Editing a nanobody against a UPF0033 domain-containing protein

The target is a UPF0033 domain-containing protein from Colwelliaceae: MQKILEYDARLDKCPQVLVNTKLLLKQLNCGEQLTLLLSDPGSKQDIPRLLNKLSISFTQKSIAAHAIEIVIIKE

The starting nanobody, numbered sequentially along the chain, is: QVQLQESGGGLVEAGGSLRLSCLGSGLISSLSIVGWFRQAPGKEREFVASINMNVGITNYADSVKGRFTISRDNAKNTVYLQMSSLKPEDTAVYYCAGARLYEPMVWGQGTQVTVSS

In silico complex, binder last:
Amino acid sequence: MQKILEYDARLDKCPQVLVNTKLLLKQLNCGEQLTLLLSDPGSKQDIPRLLNKLSISFTQKSIAAHAIEIVIIKE
Amino acid sequence: QVQLQESGGGLVEAGGSLRLSCLGSGLISSLSIVGWFRQAPGKEREFVASINMNVGITNYADSVKGRFTISRDNAKNTVYLQMSSLKPEDTAVYYCAGARLYEPMVWGQGTQVTVSS
Repeated sequence: MQKILEYDARLDKCPQVLVNTKLLLKQLNCGEQLTLLLSDPGSKQDIPRLLNKLSISFTQKSIAAHAIEIVIIKE
Repeated sequence: QVQLQESGGGLVEAGGSLRLSCLGSGLISSLSIVGWFRQAPGKEREFVASINMNVGITNYADSVKGRFTISRDNAKNTVYLQMSSLKPEDTAVYYCAGARLYEPMVWGQGTQVTVSS
């Protein structure tokens, strides 16, 4: 069964968003998903940067109210 | 869709405790995020605490860490903010905010907390 974690971080700011994202990624097994909603400008910059440094594939799209959605499927 | 109503504010002496409640008109278990904010006279609204309903993560502003605790009771359809070791600088109108995943944030009308020295 595929686990889907949803971290709605629209009220949160980095560094907490970054720390929490790392912790949630560690909880995932291969094929499982983490979905993030981000509004903080720092988080919107830092999360993709982290994922690229870790060579973790993700999708990103804009949603309403200046937020973005990031979807990560653990490889 | 969901409406939020705060309660539990009042006058309390410094060092005291107070518990705020955020009651939802719809199921708060359907929300992805709930948070508390506050606004003192002449200041901008500031983040206090949040609880992520799916993953259970809580976050706190540095100014309240160790003194405030956010929690939920789905059976009572309520999110709480337990405030301890209150200081005069905690005086503000406290607002509850929340949203379902991908939906816009909704806000309560606020509850006044006054901490006297």

Every structure and binding effect here is a model's prediction, presumably a reasonable guess, and none has been measured.

The first design is N59S/Y102H, and predicted binding is improved. In the binder's CDR2, N59 hydrogen bonds to the target's D12 and N20 and rests against Q16, whereas the shorter serine bonds to D12 and Q16. In CDR3, histidine keeps the tyrosine's hydrogen bond to the target's E69 but lies against I63 in place of L37. The binder's I57 also gains contact with the target's Y7, while a few contacts elsewhere fade. Both edits preserve a hydrogen bond donor next to an acid, though neither can be credited alone. This becomes the running best.

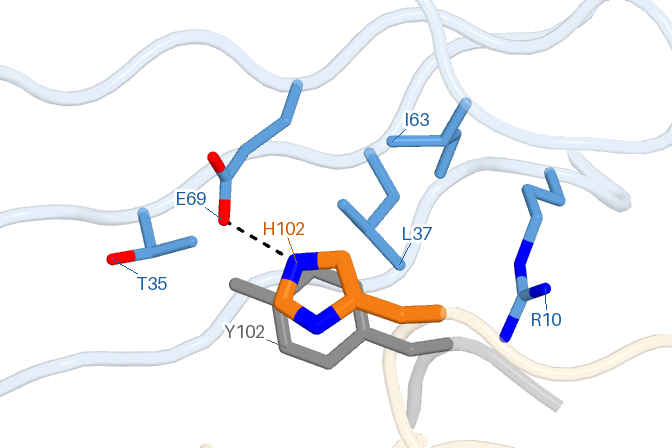
Y102H near the target's L37, I63 and E69, with the old side chain in gray, the new one in orange and target residues in blue. These views use one predicted model apiece and draw its polar contacts as dashes; only those that persist from model to model count as bonds in the text.

Next comes S32Y/L101W, which is predicted to diminish binding sharply. In the running best, S32 of CDR1 hydrogen bonds to the target's D8, and L101 of CDR3 sits against the target's L37. With both enlarged to aromatics, the model finds no reliable way to dock the nanobody, so there are no new contacts to read. Crowding at either site is a plausible cause. Both edits are dropped.

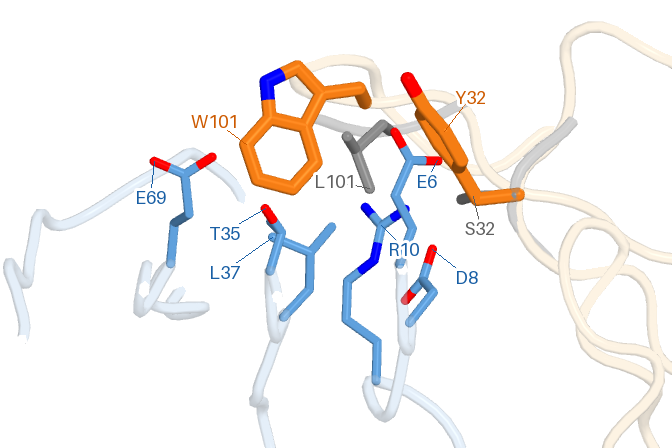
L101W and S32Y laid onto the earlier design's pose, with the target's E6, D8, R10 and L37.

With S50E/T58S, the nanobody is much less likely to bind, by the model. S50 in CDR2 only grazes the target's L11 and D12. Glutamate reaches far enough to lie against L11, but it brings a negative charge close to D12, and that repulsion is the likeliest problem. The binder's position 58 loses its faint touch on the target's Q16, and the binder's S59 stops bonding to that residue. The running best stands.

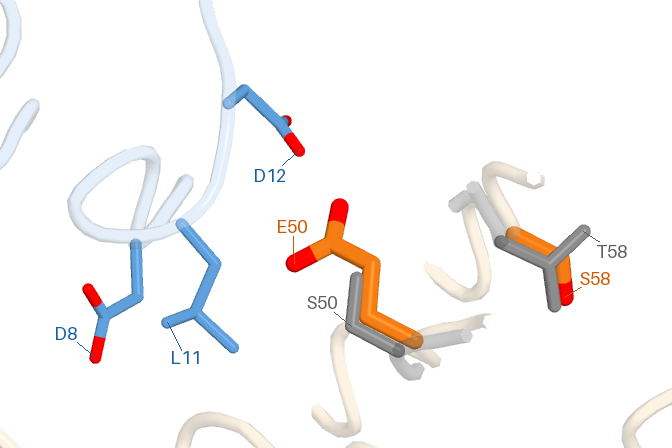
S50E and T58S, shown with the target's D8, L11 and D12.

S50G/N54L is computed to be strongly unfavorable. N54, in CDR2, lies against the target's E6 and hydrogen bonds to its backbone, at a strand of the target. Leucine is similar in size but has no side-chain group that could make such a bond, and glycine removes the binder's small side chain near the target's L11 and D12. No trustworthy complex emerges, so blaming the lost bond is only an inference. Neither edit is kept.

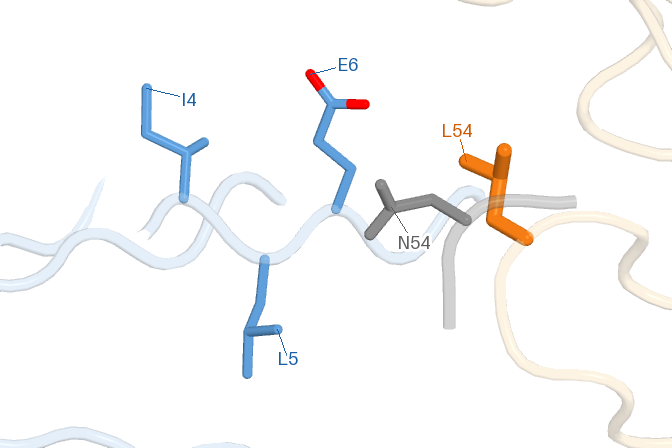
N54L beside the target's I4, L5 and E6.

For I57Q/L101P, predicted binding is greatly reduced. I57 in CDR2 covers a largely nonpolar patch formed by the target's Y7 and the helix residues N20 and L24, which should suit isoleucine better than a polar amide. Proline at the binder's position 101 replaces the leucine touching the target's L37 and also restricts the CDR3 backbone. Either could explain why the model cannot settle on a binding mode, and the pair is discarded.

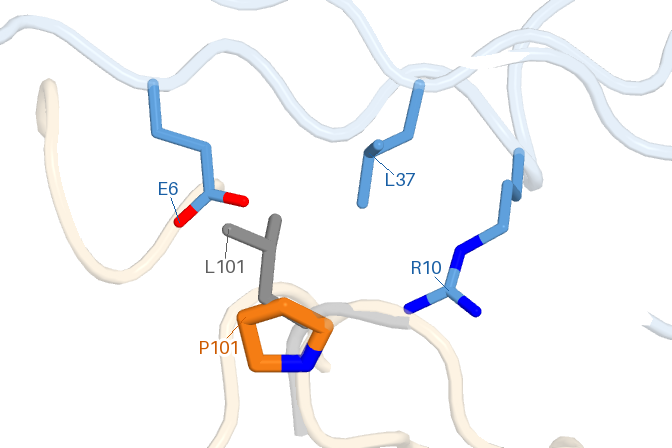
L101P with the target's E6, R10 and L37.

The design carrying G35Y/A99G is far less likely to bind, according to the model. The binder's G35, at the end of CDR1, has only a glancing contact with the target's L11, as A99 in CDR3 does with R10. The variant has no dependable docked structure. A tyrosine may take up the space L11 needs, and glycine may loosen CDR3, but such slight original contacts cannot settle the cause. The running best remains N59S/Y102H.

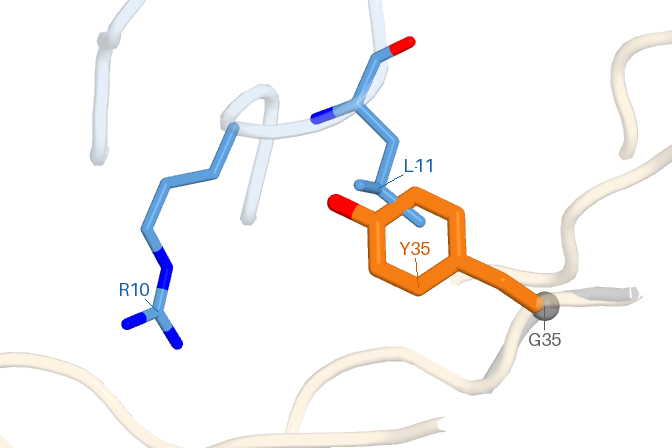
G35Y laid onto the earlier design's pose, next to the target's R10 and L11.

S32V/V55Y is predicted to weaken binding considerably. Valine at the binder's position 32 lacks the hydroxyl that bonds to the target's D8. V55 in CDR2 is already nestled among the target's L5, E6, Y7 and L24, where a tyrosine ring may be too large. The placement of the variant is too uncertain to separate these explanations, and both edits are left behind.

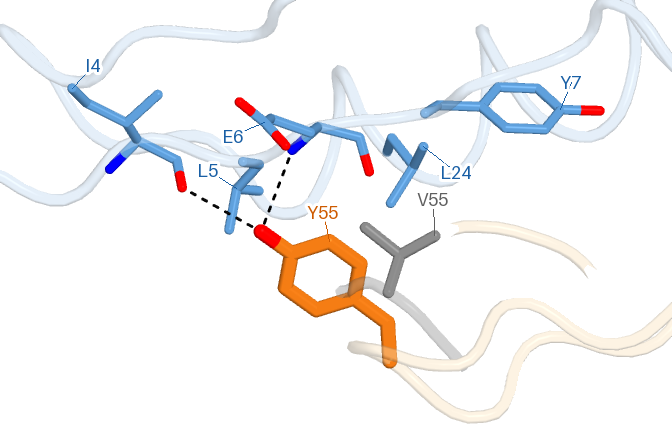
V55Y among the target's L5, E6, Y7 and L24.

S59N/A99L follows, and predicted binding falls steeply. The first edit swaps the binder's serine, bonded to the target's D12 and Q16, for the original asparagine. The second puts a branched hydrophobic group beside the target's charged R10. The model offers no credible complex. Since N59 is compatible with a docked structure in the starting design, leucine is the more natural suspect, although it is not tested alone. The pair is set aside.

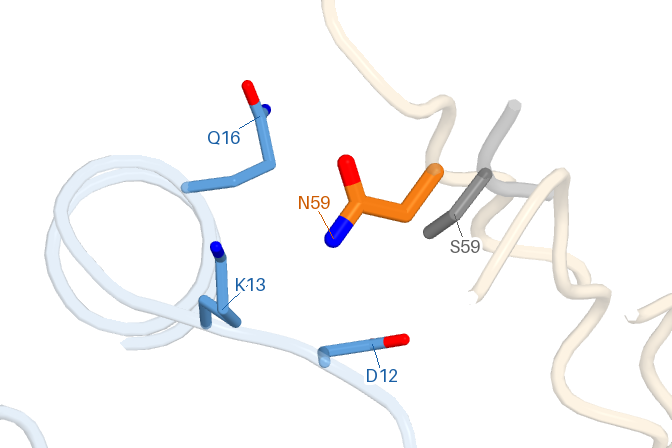
S59N near the target's D12, K13 and Q16.

The single edit N54D is computed to be unfavorable. Aspartate at this CDR2 position still touches the target's E6 and still hydrogen bonds to its backbone, but it now sets a negative charge beside the E6 carboxylate. With shape and contacts so similar, charge repulsion is the reasonable inference: a neutral amide can make the bond without that cost. The binder keeps N54.

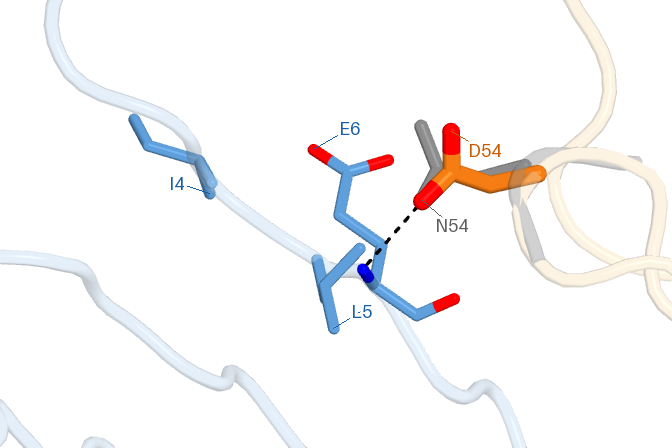
N54D alongside the target's I4, L5 and E6.

A99R, also a single edit, is predicted to boost binding. Where the binder's alanine only brushes the target's R10, arginine lies against it and forms a salt bridge with the target's D8. That puts two positive side chains near each other, a cost the salt bridge and added packing apparently outweigh. The surroundings adjust as well. The binder's F47 meets the target's L11, its L101 meets D8 and its T58 backbone bonds to Q16, while its S32 lets go of D8 and its R100 backbone lets go of R10. The running best is now N59S/A99R/Y102H.

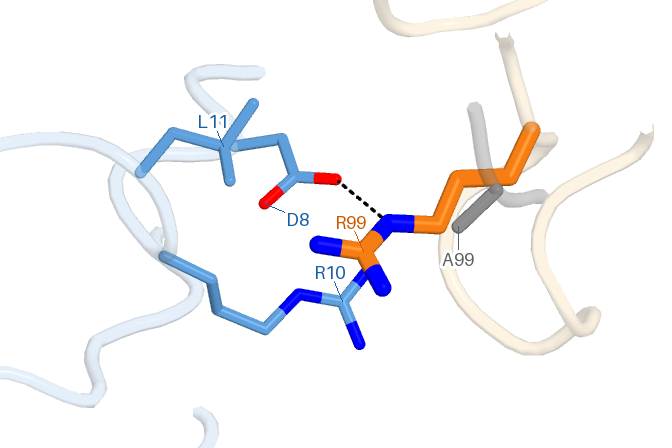
A99R with the target's D8, R10 and L11.

I33R/R99I makes binding much less likely, by the model. I33 in CDR1 rests on the target's D8 and L11. Arginine there keeps both contacts, bonds to the D8 backbone and adds a salt bridge to the target's D12. Isoleucine at the binder's position 99 touches L11 but gives up the salt bridge to D8, and the framework residue F37 loses its contact with L11. One salt bridge evidently does not substitute for the other here, perhaps because the nonpolar seat for L11 is disturbed too. Neither edit carries forward.

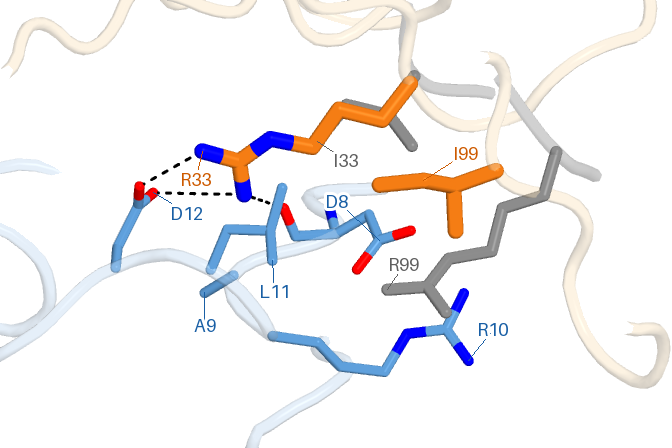
I33R and R99I around the target's D8, R10, L11 and D12.

On its own, R99S is computed to be highly unfavorable. Serine hydrogen bonds to the target's R10 and removes the closeness of two positive charges, and the binder's S32 regains its bond to the target's D8. However, the salt bridge to D8 is gone, along with the packing against R10 and the contact between the binder's L101 and D8. This isolates position 99 and suggests that arginine's reach and charge are worth more than those replacement hydrogen bonds. R99 stays.

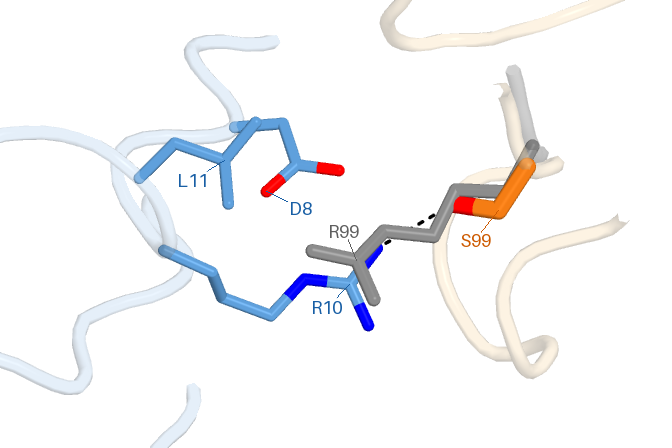
R99S next to the target's D8, R10 and L11.

Predicted binding drops a long way with N52T/I57P. N52 in CDR2 lies against the target's Y7 and D8 and hydrogen bonds to the D8 backbone, which the shorter, branched threonine may not reach. Proline at the binder's position 57 could both distort the loop and uncover the target's Y7, N20 and L24. These remain guesses, because the model cannot place the variant with any assurance. The running best is unchanged.

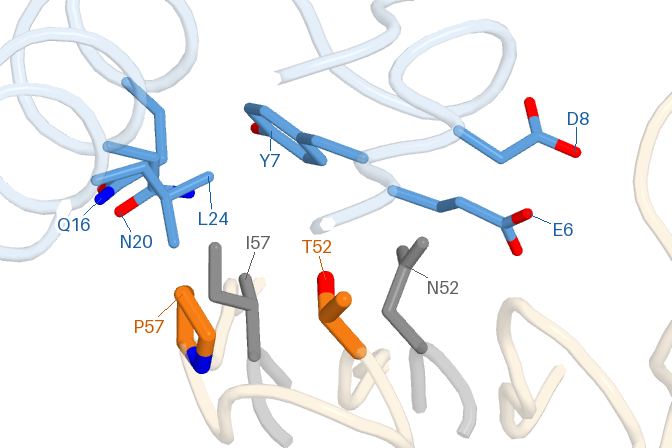
I57P and N52T with the target's Y7, D8, N20 and L24.

R99N/L101V is predicted to diminish binding substantially. Like serine, asparagine at the binder's position 99 bonds to the target's R10 and forfeits the D8 salt bridge. The binder's L101 spans the target's E6, D8 and L37 and makes a backbone hydrogen bond to R10, whereas valine retains only L37. The binder's S32 picks up bonds to D8 and R10, but its H102 loses the bond to the target's E69. Losing arginine could be enough to explain the result, so valine's share is unclear. Both edits are dropped.

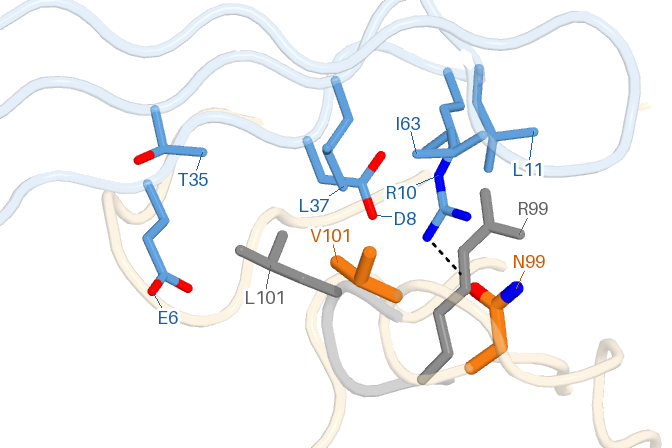
L101V and R99N among the target's E6, D8, R10 and L37.

By the model, I57W/R100Y is far less likely to bind. Tryptophan keeps the binder's position 57 hydrophobic, but it is much bulkier than the isoleucine fitted against the target's Y7, N20 and L24. R100 in CDR3 has only marginal contact with the target's R10, so the contacts say little about that edit. No convincing docked arrangement is found, and the running best holds.

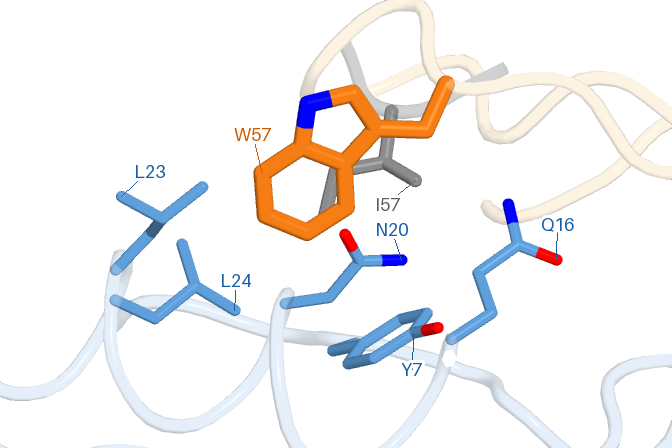
I57W beside the target's Y7, N20, L23 and L24.

S59R/L101F is computed to be very unfavorable. Arginine might seem a good partner for the target's D12, but it is much longer than the binder's serine that bonds to D12 and Q16, and the target's K13 is nearby. Phenylalanine puts a rigid ring where the binder's leucine fits against the target's E6, D8 and L37. Poor fit at either site could be why the predicted complex is unreliable. The pair is not adopted.

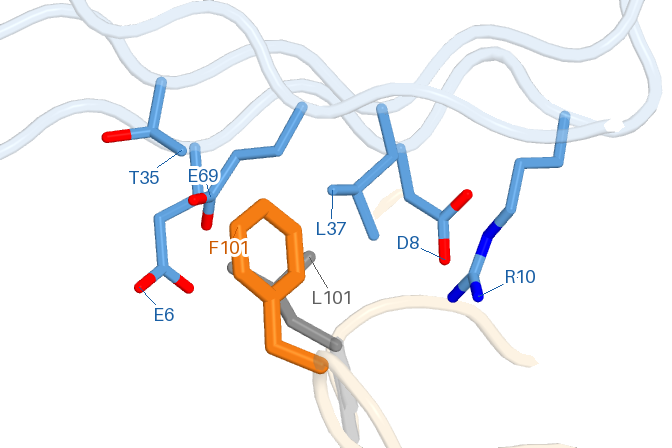
L101F with the target's E6, D8, R10 and L37.

With S32N/H102Y, predicted binding is improved. In the running best, where R99 engages the target's D8, the binder's S32 only skims E6 and D8. The longer asparagine reaches E6 and hydrogen bonds to it. Restoring tyrosine at the binder's position 102 keeps the bond to the target's E69 and brings back packing against L37. Each edit adds a sensible contact, and either or both may account for the gain. Both are kept.

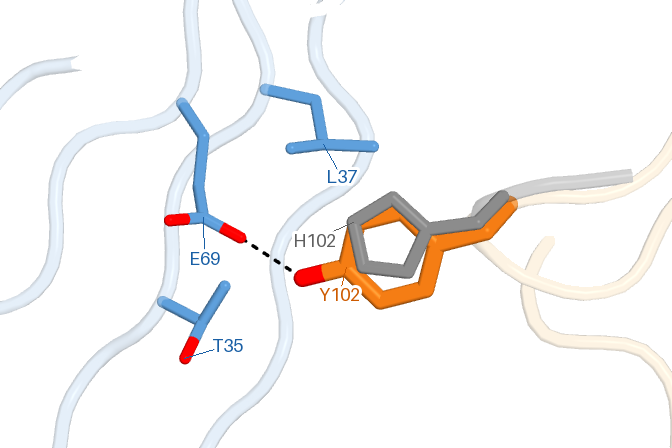
H102Y near the target's T35, L37 and E69.

That design is the overall best, differing from the start by S32N/N59S/A99R. It has a confidently modelled interface and is predicted to be much more likely to bind than the starting nanobody.

Its sequence is: QVQLQESGGGLVEAGGSLRLSCLGSGLISSLNIVGWFRQAPGKEREFVASINMNVGITSYADSVKGRFTISRDNAKNTVYLQMSSLKPEDTAVYYCAGRRLYEPMVWGQGTQVTVSS

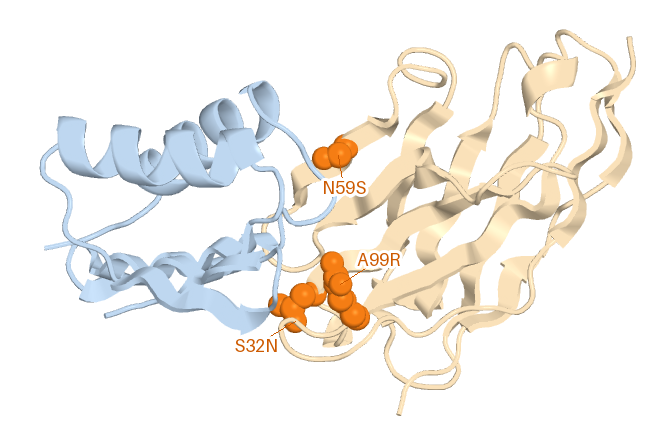
The final complex, with the target in pale blue, the binder in pale orange and the side chains that differ from the start as orange spheres.

For this target, the predictions favor a binder that meets its acidic residues with hydrogen bond donors and a well-placed positive charge. The clearest case is arginine at binder position 99, paired with the target's D8. Neutral polar groups serve elsewhere: the binder's N52 and N54 bond to the target backbone at D8 and E6, while its N32, S59 and Y102 bond to E6, D12 and E69 respectively. Histidine can also make the bond from position 102.

The favored nonpolar contacts come from the binder's I33 and framework residues F37 and F47 around the target's L11, from V55 and I57 over the target's Y7 and L24, and from L101 against the target's L37.

The predictions argue against shortening R99 to a small polar residue, and against acids near the target's own acids, as at binder position 54 and probably 50. Designs with new aromatics at binder positions 32, 35, 55, 57, 100 or 101, or proline at 57 or 101, also fare poorly in the model, though all of those edits come in pairs, so the warning about any one of them is tentative.